# A nanobody against a Cytophagales sulfurtransferase

A phenylalanine in a surface loop marks the site considered here, on a sulfurtransferase from Cytophagales. A glutamate precedes it in the chain, and aliphatic side chains lie nearby. The binder is a nanobody (VHH) of 119 residues. All structures here are modelled, and each effect on binding is a computational judgement of the modelled interface, not a measurement.

Target sequence, possibly a single domain of the protein: MSTHTYTDITLPELEELRNQPHTAIVDVRDEWEFDEFNIGGLNIPLPDIRARKAEILPYQTLIVICTNGVRSRVAAKDLRRQAEFQDQTIYHLHGGIIEAVD

Starting nanobody: QVQLQESGGGLVQSGGSLRLSCAASRNISSFLAVGWYRQAPGNQRELVASIFYVGSTNYVDSVKGRFTISRDIAENTVYLQMNSLNPEDTAVYYCKGYLAESDDIESYWGKGTQVTVSS

Predicted starting complex, target first:
């Protein structure tokens, strides 16, 4: 079994990918963080990912994000290991939302 | 320290227009986003419109087609053009800037500008 469970991407790549059919951004920050500021997509806090996986199963491509990439890396790894997500493409926004500006 | 200063508020008749300005003390190209919020008497502060660093925008349904958020990087200012105003738009309008600082997202509020729409 390959150890490649997801692909790291940059924000420019995210902006290209998000417009593709059957693609969802999954923001795994807490609800208060998403309510305060977000770049769109679905908000499913990291602790709830497994309980709420039905909300993201219909998508072929998932782009997992958070503030700095730490929580989203955990989520991306966890989703790849779920039997239901073996066929989806999983991208991870490297460095998180905060890498959007230099 | 980031400072934001709103201007352009005032009294306007129903159906009229106003343009709000939010001037920043820091280069606005360094902001992740700038949002306009409003608070009417007895209500919570609510988002009206946002402009993100890539130039994309978002609006709440009640203002779509009437309000336009934009920015002028050379003037270091974010604008809210408000057309077809009605009395329900009466509120204090605030701008809020979001910046990446210390491995987190920090936010800064302006002091607000009053918009009053008479019937």
């Amino acid at each position: 079994m390959s150890t490649h469970t997801y692909t790291d991407i940059t924000l420019p790549e995210l902006e290209e990918l998000r417009n593709q059919p059957h693609t969802a951004i999954v923001d795994v920050r807490d609800e208060w963080e998403f309510d305060e500021f977000n770049i769109g997509g679905l908000n499913i806090p990291l602790p709830d990912i497994r309980a709420r996986k039905a909300e993201i199963l219909p998508y072929q491509t998932l782009i997992v994000i958070c503030t700095n990439g730490v929580r989203s890396r955990v989520a991306a790894k966890d989703l790849r290991r779920q039997a239901e997500f073996q066929d989806q493409t999983i991208y991870h926004l490297h460095g998180g939302i905060i890498e959007a500006v230099d | 320290q980031v400072q934001l200063q709103e201007s352009g508020g005032g009294l306007v008749q129903s159906g009229g227009s106003l343009r709000l300005s939010c001037a920043a003390s820091r280069n606005i190209s360094s902001f992740l986003a700038v949002g306009w919020y409003r608070q009417a008497p007895g209500n919570q502060r609510e988002l009206v419109a946002s402009i993100f660093y890539v130039g994309s925008t978002n609006y709440v349904d009640s203002v779509k087609g009437r309000f336009t958020i934009s920015r002028d990087i050379a003037e270091n200012t974010v604008y809210l053009q408000m057309n077809s105003l009605n009395p329900e738009d009466t509120a204090v309008y605030y701008c809020k800037g979001y910046l990446a600082e210390s491995d987190d997202i920090e936010s800064y509020w302006g002091k607000g500008t009053q918009v009053t729409v008479s019937s």

Residues are numbered sequentially along each chain, with no antibody numbering scheme. The target's phenylalanine, F37, is initially contacted by the nanobody's L32 and A33 in CDR1 and by its Y98 and I105 in CDR3. The neighbouring target residue, E36, forms a salt bridge with the nanobody's K96. Off to one side, Y53 of CDR2 lies against the target's L11, A100 and V101.

1. The CDR2 mutation Y53K underperforms the starting design in silico. The tyrosine covers the target's L11, A100 and V101 and hydrogen-bonds to the backbone of A100, whereas with lysine the complex cannot be modelled reliably. A broad ring probably suits this nonpolar patch better than a flexible chain ending in a charge. The starting design is kept.

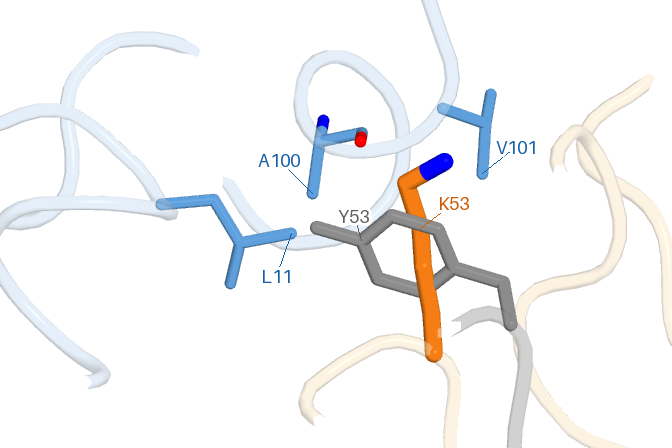
Y53K beside the target's L11, A100 and V101, with the old side chain in gray, the new one in orange and target residues in blue. Only one of the repeated predictions is pictured each time, with dashes for its possible hydrogen bonds; some don't hold up in repeat predictions, and the text doesn't count them.

2. F52N, also in CDR2, gives a better predicted binder. The phenylalanine only grazes the target's F37 and N38, while the asparagine hydrogen-bonds to the backbone of N38. Elsewhere, the nanobody's L32 reaches target I98, and its Y53 reaches target I39. Its Y98 loses a hydrogen bond to the backbone of target E36, and its D103 exchanges side-chain contacts with target N68 for a backbone hydrogen bond. A small amide that pairs with the loop's backbone seems more useful than a large ring with little to rest on. This variant becomes the best design so far.

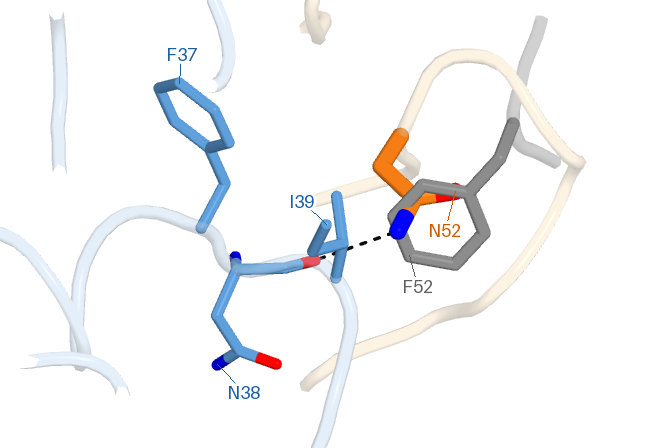
F52N with the target's F37, N38 and I39.

3. With N58R in CDR2, the nanobody underperforms the best design so far in silico. The asparagine makes only marginal contact with target D35; the arginine lies against that residue and hydrogen-bonds to its backbone. These added contacts do not explain the decline, and N58 stays.

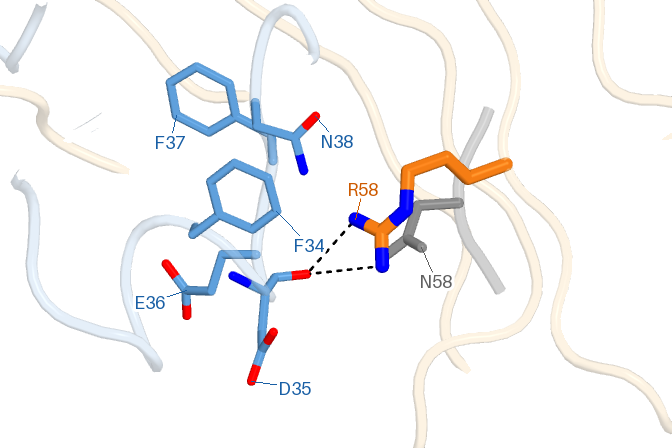
N58R with the target's F34, D35, E36, F37 and N38.

4. E106A in CDR3 leaves predicted binding about the same. Neither the glutamate nor the alanine makes a lasting contact with the target, which is consistent with a side chain that has little role in recognition. The mutation is not carried forward.

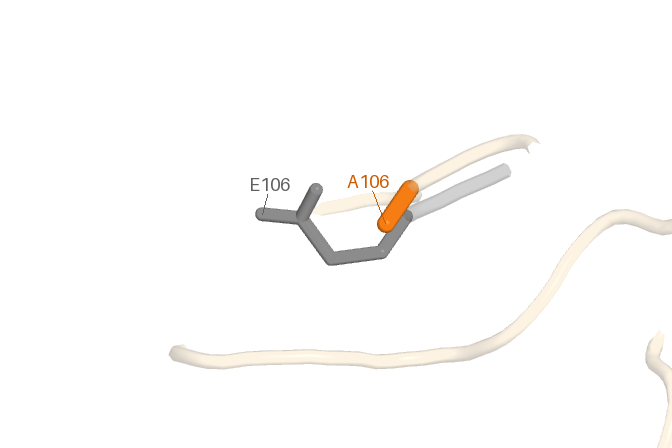
E106A, with no target residue close enough to be drawn.

5. N52I makes the nanobody a poorer predicted binder. The asparagine's hydrogen bond to the backbone of target N38 disappears, and the isoleucine merely brushes F37 and N38. The nanobody's Y98 regains its bond to the backbone of target E36, but its Y53 loses contact with target V101. Like the original phenylalanine, isoleucine appears to offer nonpolar bulk where a polar partner serves better. N52 is retained.

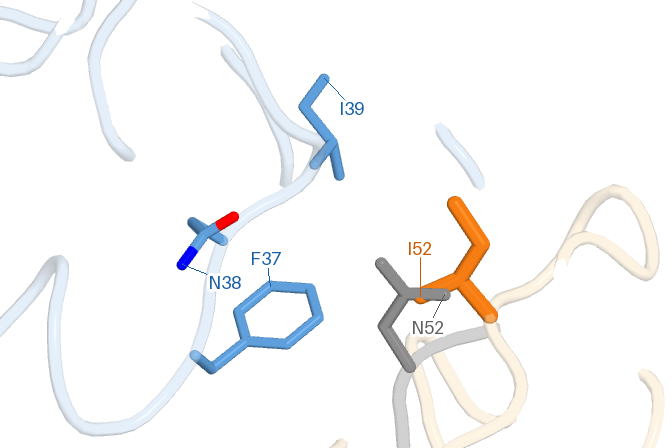
N52I with the target's F37, N38 and I39.

6. The CDR1 variant S29P underperforms by a wide margin in silico. The serine has only a glancing contact with target V101, and the proline variant yields no dependable binding geometry. Losing so slight a contact is unlikely to be the cause. Proline restricts the backbone and removes its amide hydrogen, so it may disturb the loop that presents the nanobody's L32. The serine stays.

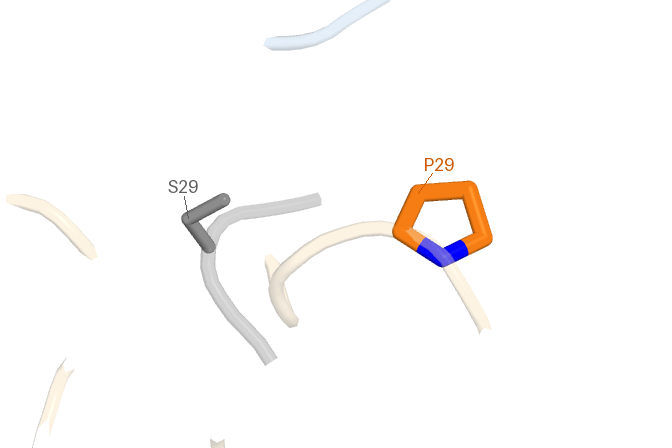
S29P laid onto the earlier design's pose, with no target residue close enough to be drawn.

7. N52D in CDR2 produces a far poorer predicted binder. The asparagine hydrogen-bonds to the backbone of target N38, but with aspartate the nanobody's placement becomes uncertain. The two side chains are almost the same shape, which points to chemistry as the cause. Aspartate lacks the amide's hydrogen-bond donor and brings a negative charge toward a stretch of target that already carries D35 and E36. The mutation is dropped.

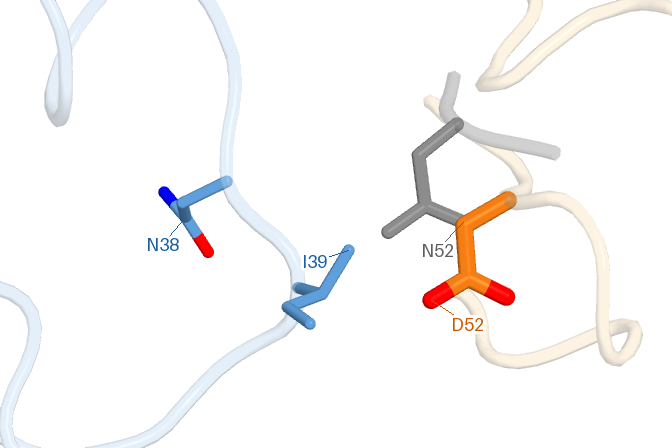
N52D with the target's N38 and I39.

8. L32V, in CDR1, greatly underperforms the best design so far in silico. The leucine sits among the target's F37, I97, I98 and V101, bridging the phenylalanine loop and a neighbouring helix. No reliable complex emerges with valine. It is also nonpolar, but is shorter and branches closer to the backbone, so it probably cannot fill the same space. L32 is kept.

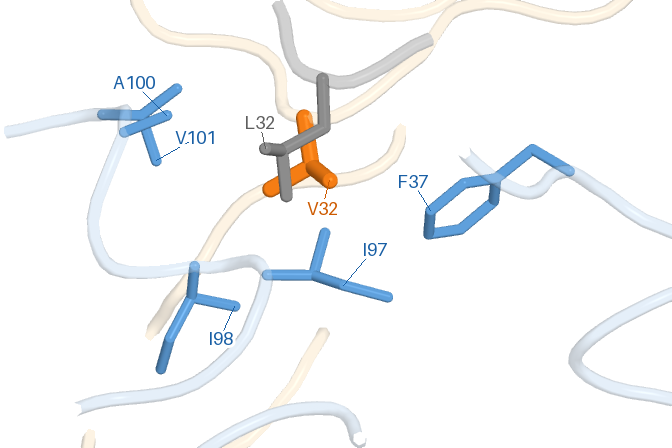
L32V with the target's F37, I97, I98, A100 and V101.

9. Combining N52I in CDR2 with Y98F in CDR3 gives a poorer predicted binder. The isoleucine gives up the hydrogen bond to the backbone of target N38 and only skims N38 and I39. The phenylalanine rests on the target's E36 and F37, as the tyrosine does. The nanobody's L32 and I105 both lose contact with target I98, and its Y53 with target V101. Since N52I is unfavorable on its own, the result says little about Y98F. Neither mutation is adopted.

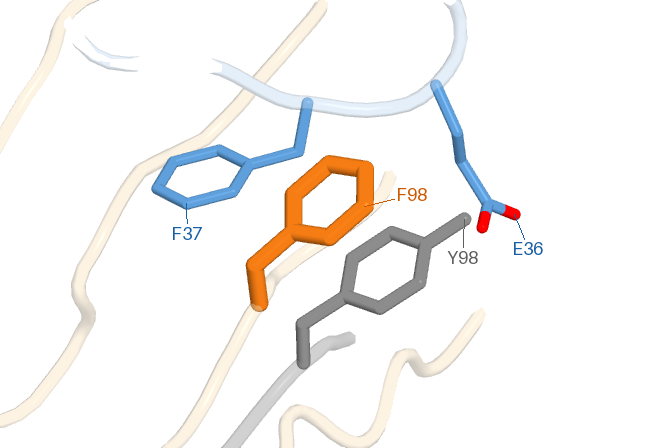
Y98F with the target's E36 and F37.

10. With L32P in CDR1, the nanobody is a much poorer predicted binder. The leucine's fit against the target's F37, I97, I98 and V101 gives way to a complex that cannot be placed with any certainty. Proline, like valine, lacks leucine's reach, and it may also bend the loop. The leucine remains.

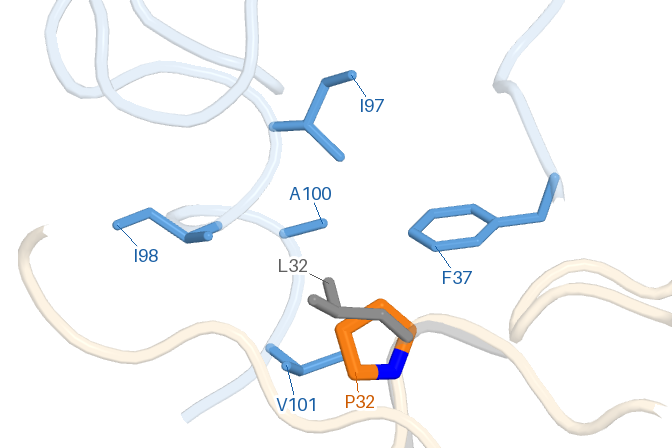
L32P laid onto the earlier design's pose, with the target's F37, I97, I98, A100 and V101.

11. The paired CDR1 mutations S30A and L32R underperform heavily in silico. Beforehand, S30 lies at the fringe of target V101 and L32 occupies the nonpolar cluster around target F37; afterwards, the model gives no trustworthy arrangement. Arginine would put a charge into that cluster, and the other substitutions of L32 make it the likelier cause, although S30A is not tested alone. Both mutations are discarded.

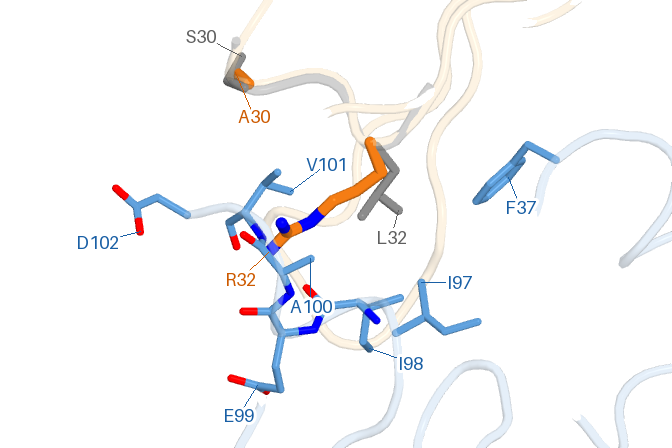
S30A and L32R laid onto the earlier design's pose, with the target's F37 and residues I97 through D102.

12. D104W in CDR3 yields a poorer predicted binder. The aspartate makes faint contact with the target's T67 and I98, and the tryptophan, for all its size, only grazes I98. The large ring evidently finds no surface to settle on, though the contacts do not show why it does worse. D104 stays.

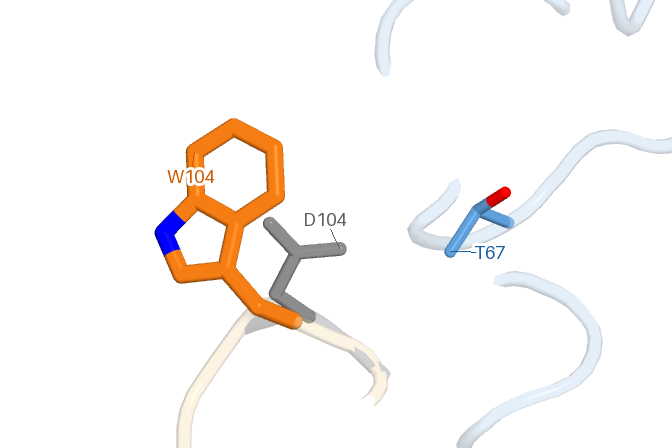
D104W with the target's T67.

13. The CDR3 variant Y98N underperforms in silico. The tyrosine lies across the target's E36 and F37, whereas the asparagine reaches only F37. The nanobody's K96 and S107 gain hydrogen bonds to target E36. However, its L32 loses contact with target I98, and the hydrogen bonds from its N52 to target N38 and its D103 to target N68 disappear. A short polar side chain seems to cover too little here, loosening the fit elsewhere. The tyrosine is kept.

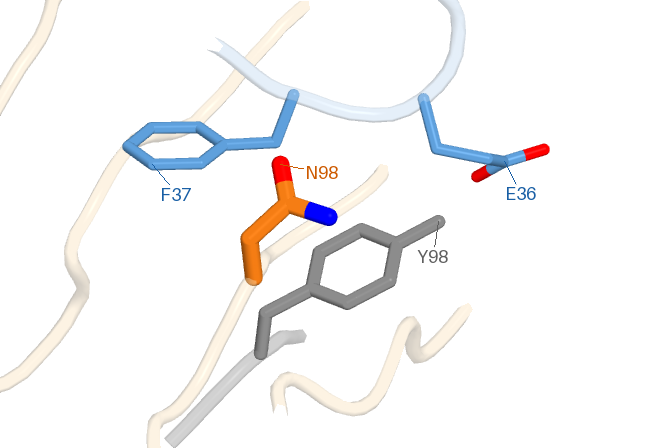
Y98N with the target's E36 and F37.

14. Together, A100P and D103N in CDR3 outperform the best design so far in silico. The alanine contacts target I98, and the proline extends this contact to V101. The asparagine keeps the aspartate's backbone hydrogen bond to target N68 and also rests against that residue. Proline may add nonpolar surface and steady the loop, while the neutral amide may be easier to bury than a carboxylate. Their contributions cannot be separated, and both are carried forward.

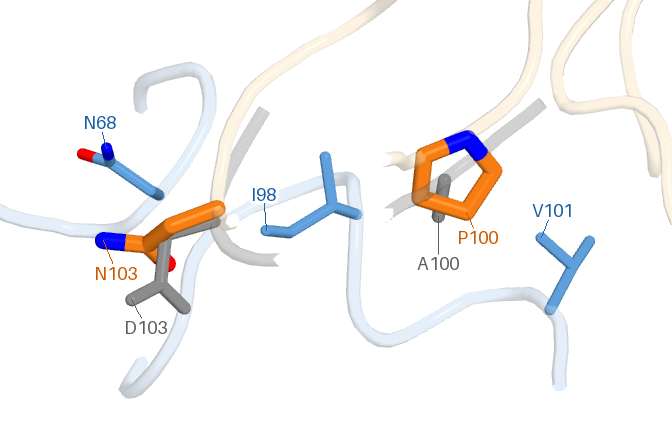
A100P and D103N with the target's N68, I98 and V101.

15. S29P in CDR1, now added to the design carrying P100 and N103, gives a poorer predicted binder. The proline remains at the edge of target V101, much like the serine. A hydrogen bond between the nanobody's Y98 and target E36, present in the best design so far, is lost, but this need not be the cause. The penalty is milder than in variant 6, and a constraint on the CDR1 backbone could account for both results. S29 is retained.

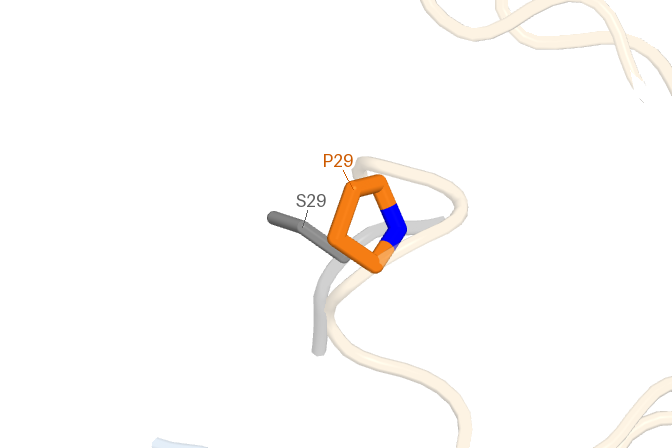
S29P, with no target residue near enough to be shown.

16. Y98M in CDR3 makes the nanobody a better predicted binder. The methionine preserves the tyrosine's packing against the target's E36 and F37 while giving up its hydrogen bond to E36. Neither that bond nor an aromatic ring therefore appears necessary. A flexible, nonpolar chain may mould itself more closely to these residues, with a reach that asparagine lacks. The mutation is kept.

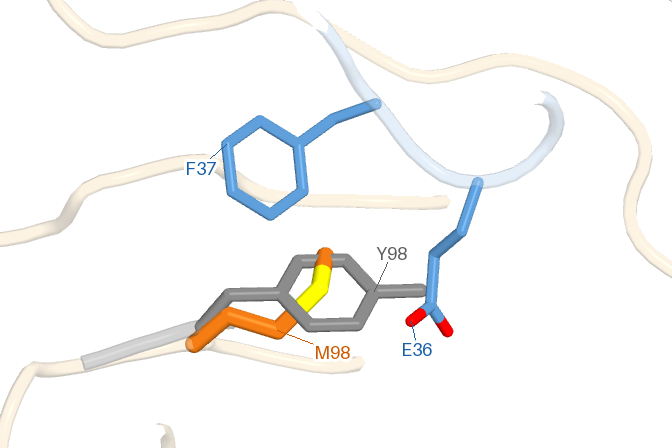
Y98M with the target's E36 and F37.

The best design overall is variant 16, which carries F52N, Y98M, A100P and D103N and is a far better predicted binder than the starting nanobody. Its interface is modelled with confidence.

Final nanobody: QVQLQESGGGLVQSGGSLRLSCAASRNISSFLAVGWYRQAPGNQRELVASINYVGSTNYVDSVKGRFTISRDIAENTVYLQMNSLNPEDTAVYYCKGMLPESNDIESYWGKGTQVTVSS

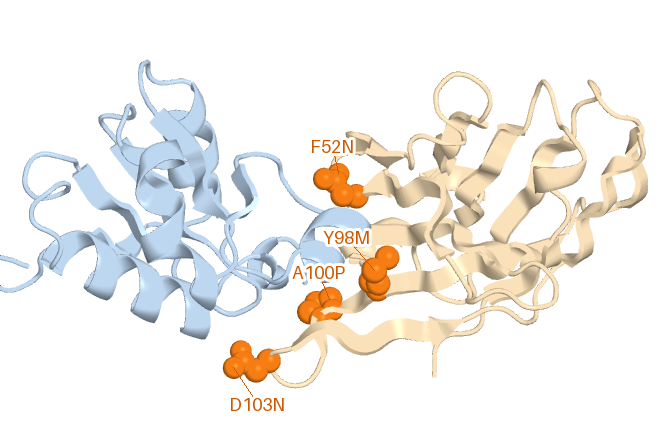
The final complex, with the target in pale blue, the nanobody in pale orange and side chains that differ from the start as orange spheres.

The predictions favor a binder that covers the target's F37 and the adjoining I97, I98 and V101 with well-fitted nonpolar side chains. On the nanobody, this means leucine at position 32 and methionine at 98, supported by A33 and I105. Tyrosine at 53 extends the cover to the target's L11, I39 and A100. In CDR3, proline at 100 and asparagine at 103 are favored as a pair, meeting the target's I98, V101 and N68.

Along the target's D35 to N38 stretch, the predictions favor polar partners, with a neutral amide at nanobody position 52 to bond to the backbone of N38. In the final model, the nanobody's K96, S50 and framework Y37 also engage target E36, although no variant tests them, and its N58 bonds to the backbone of target D35.

The predictions disfavor shorter or charged side chains at nanobody position 32, lysine at 53, an acidic or bulky nonpolar residue at 52, asparagine at 98 and proline at 29. They also count against enlarging the peripheral positions 58 and 104 to arginine and tryptophan, respectively.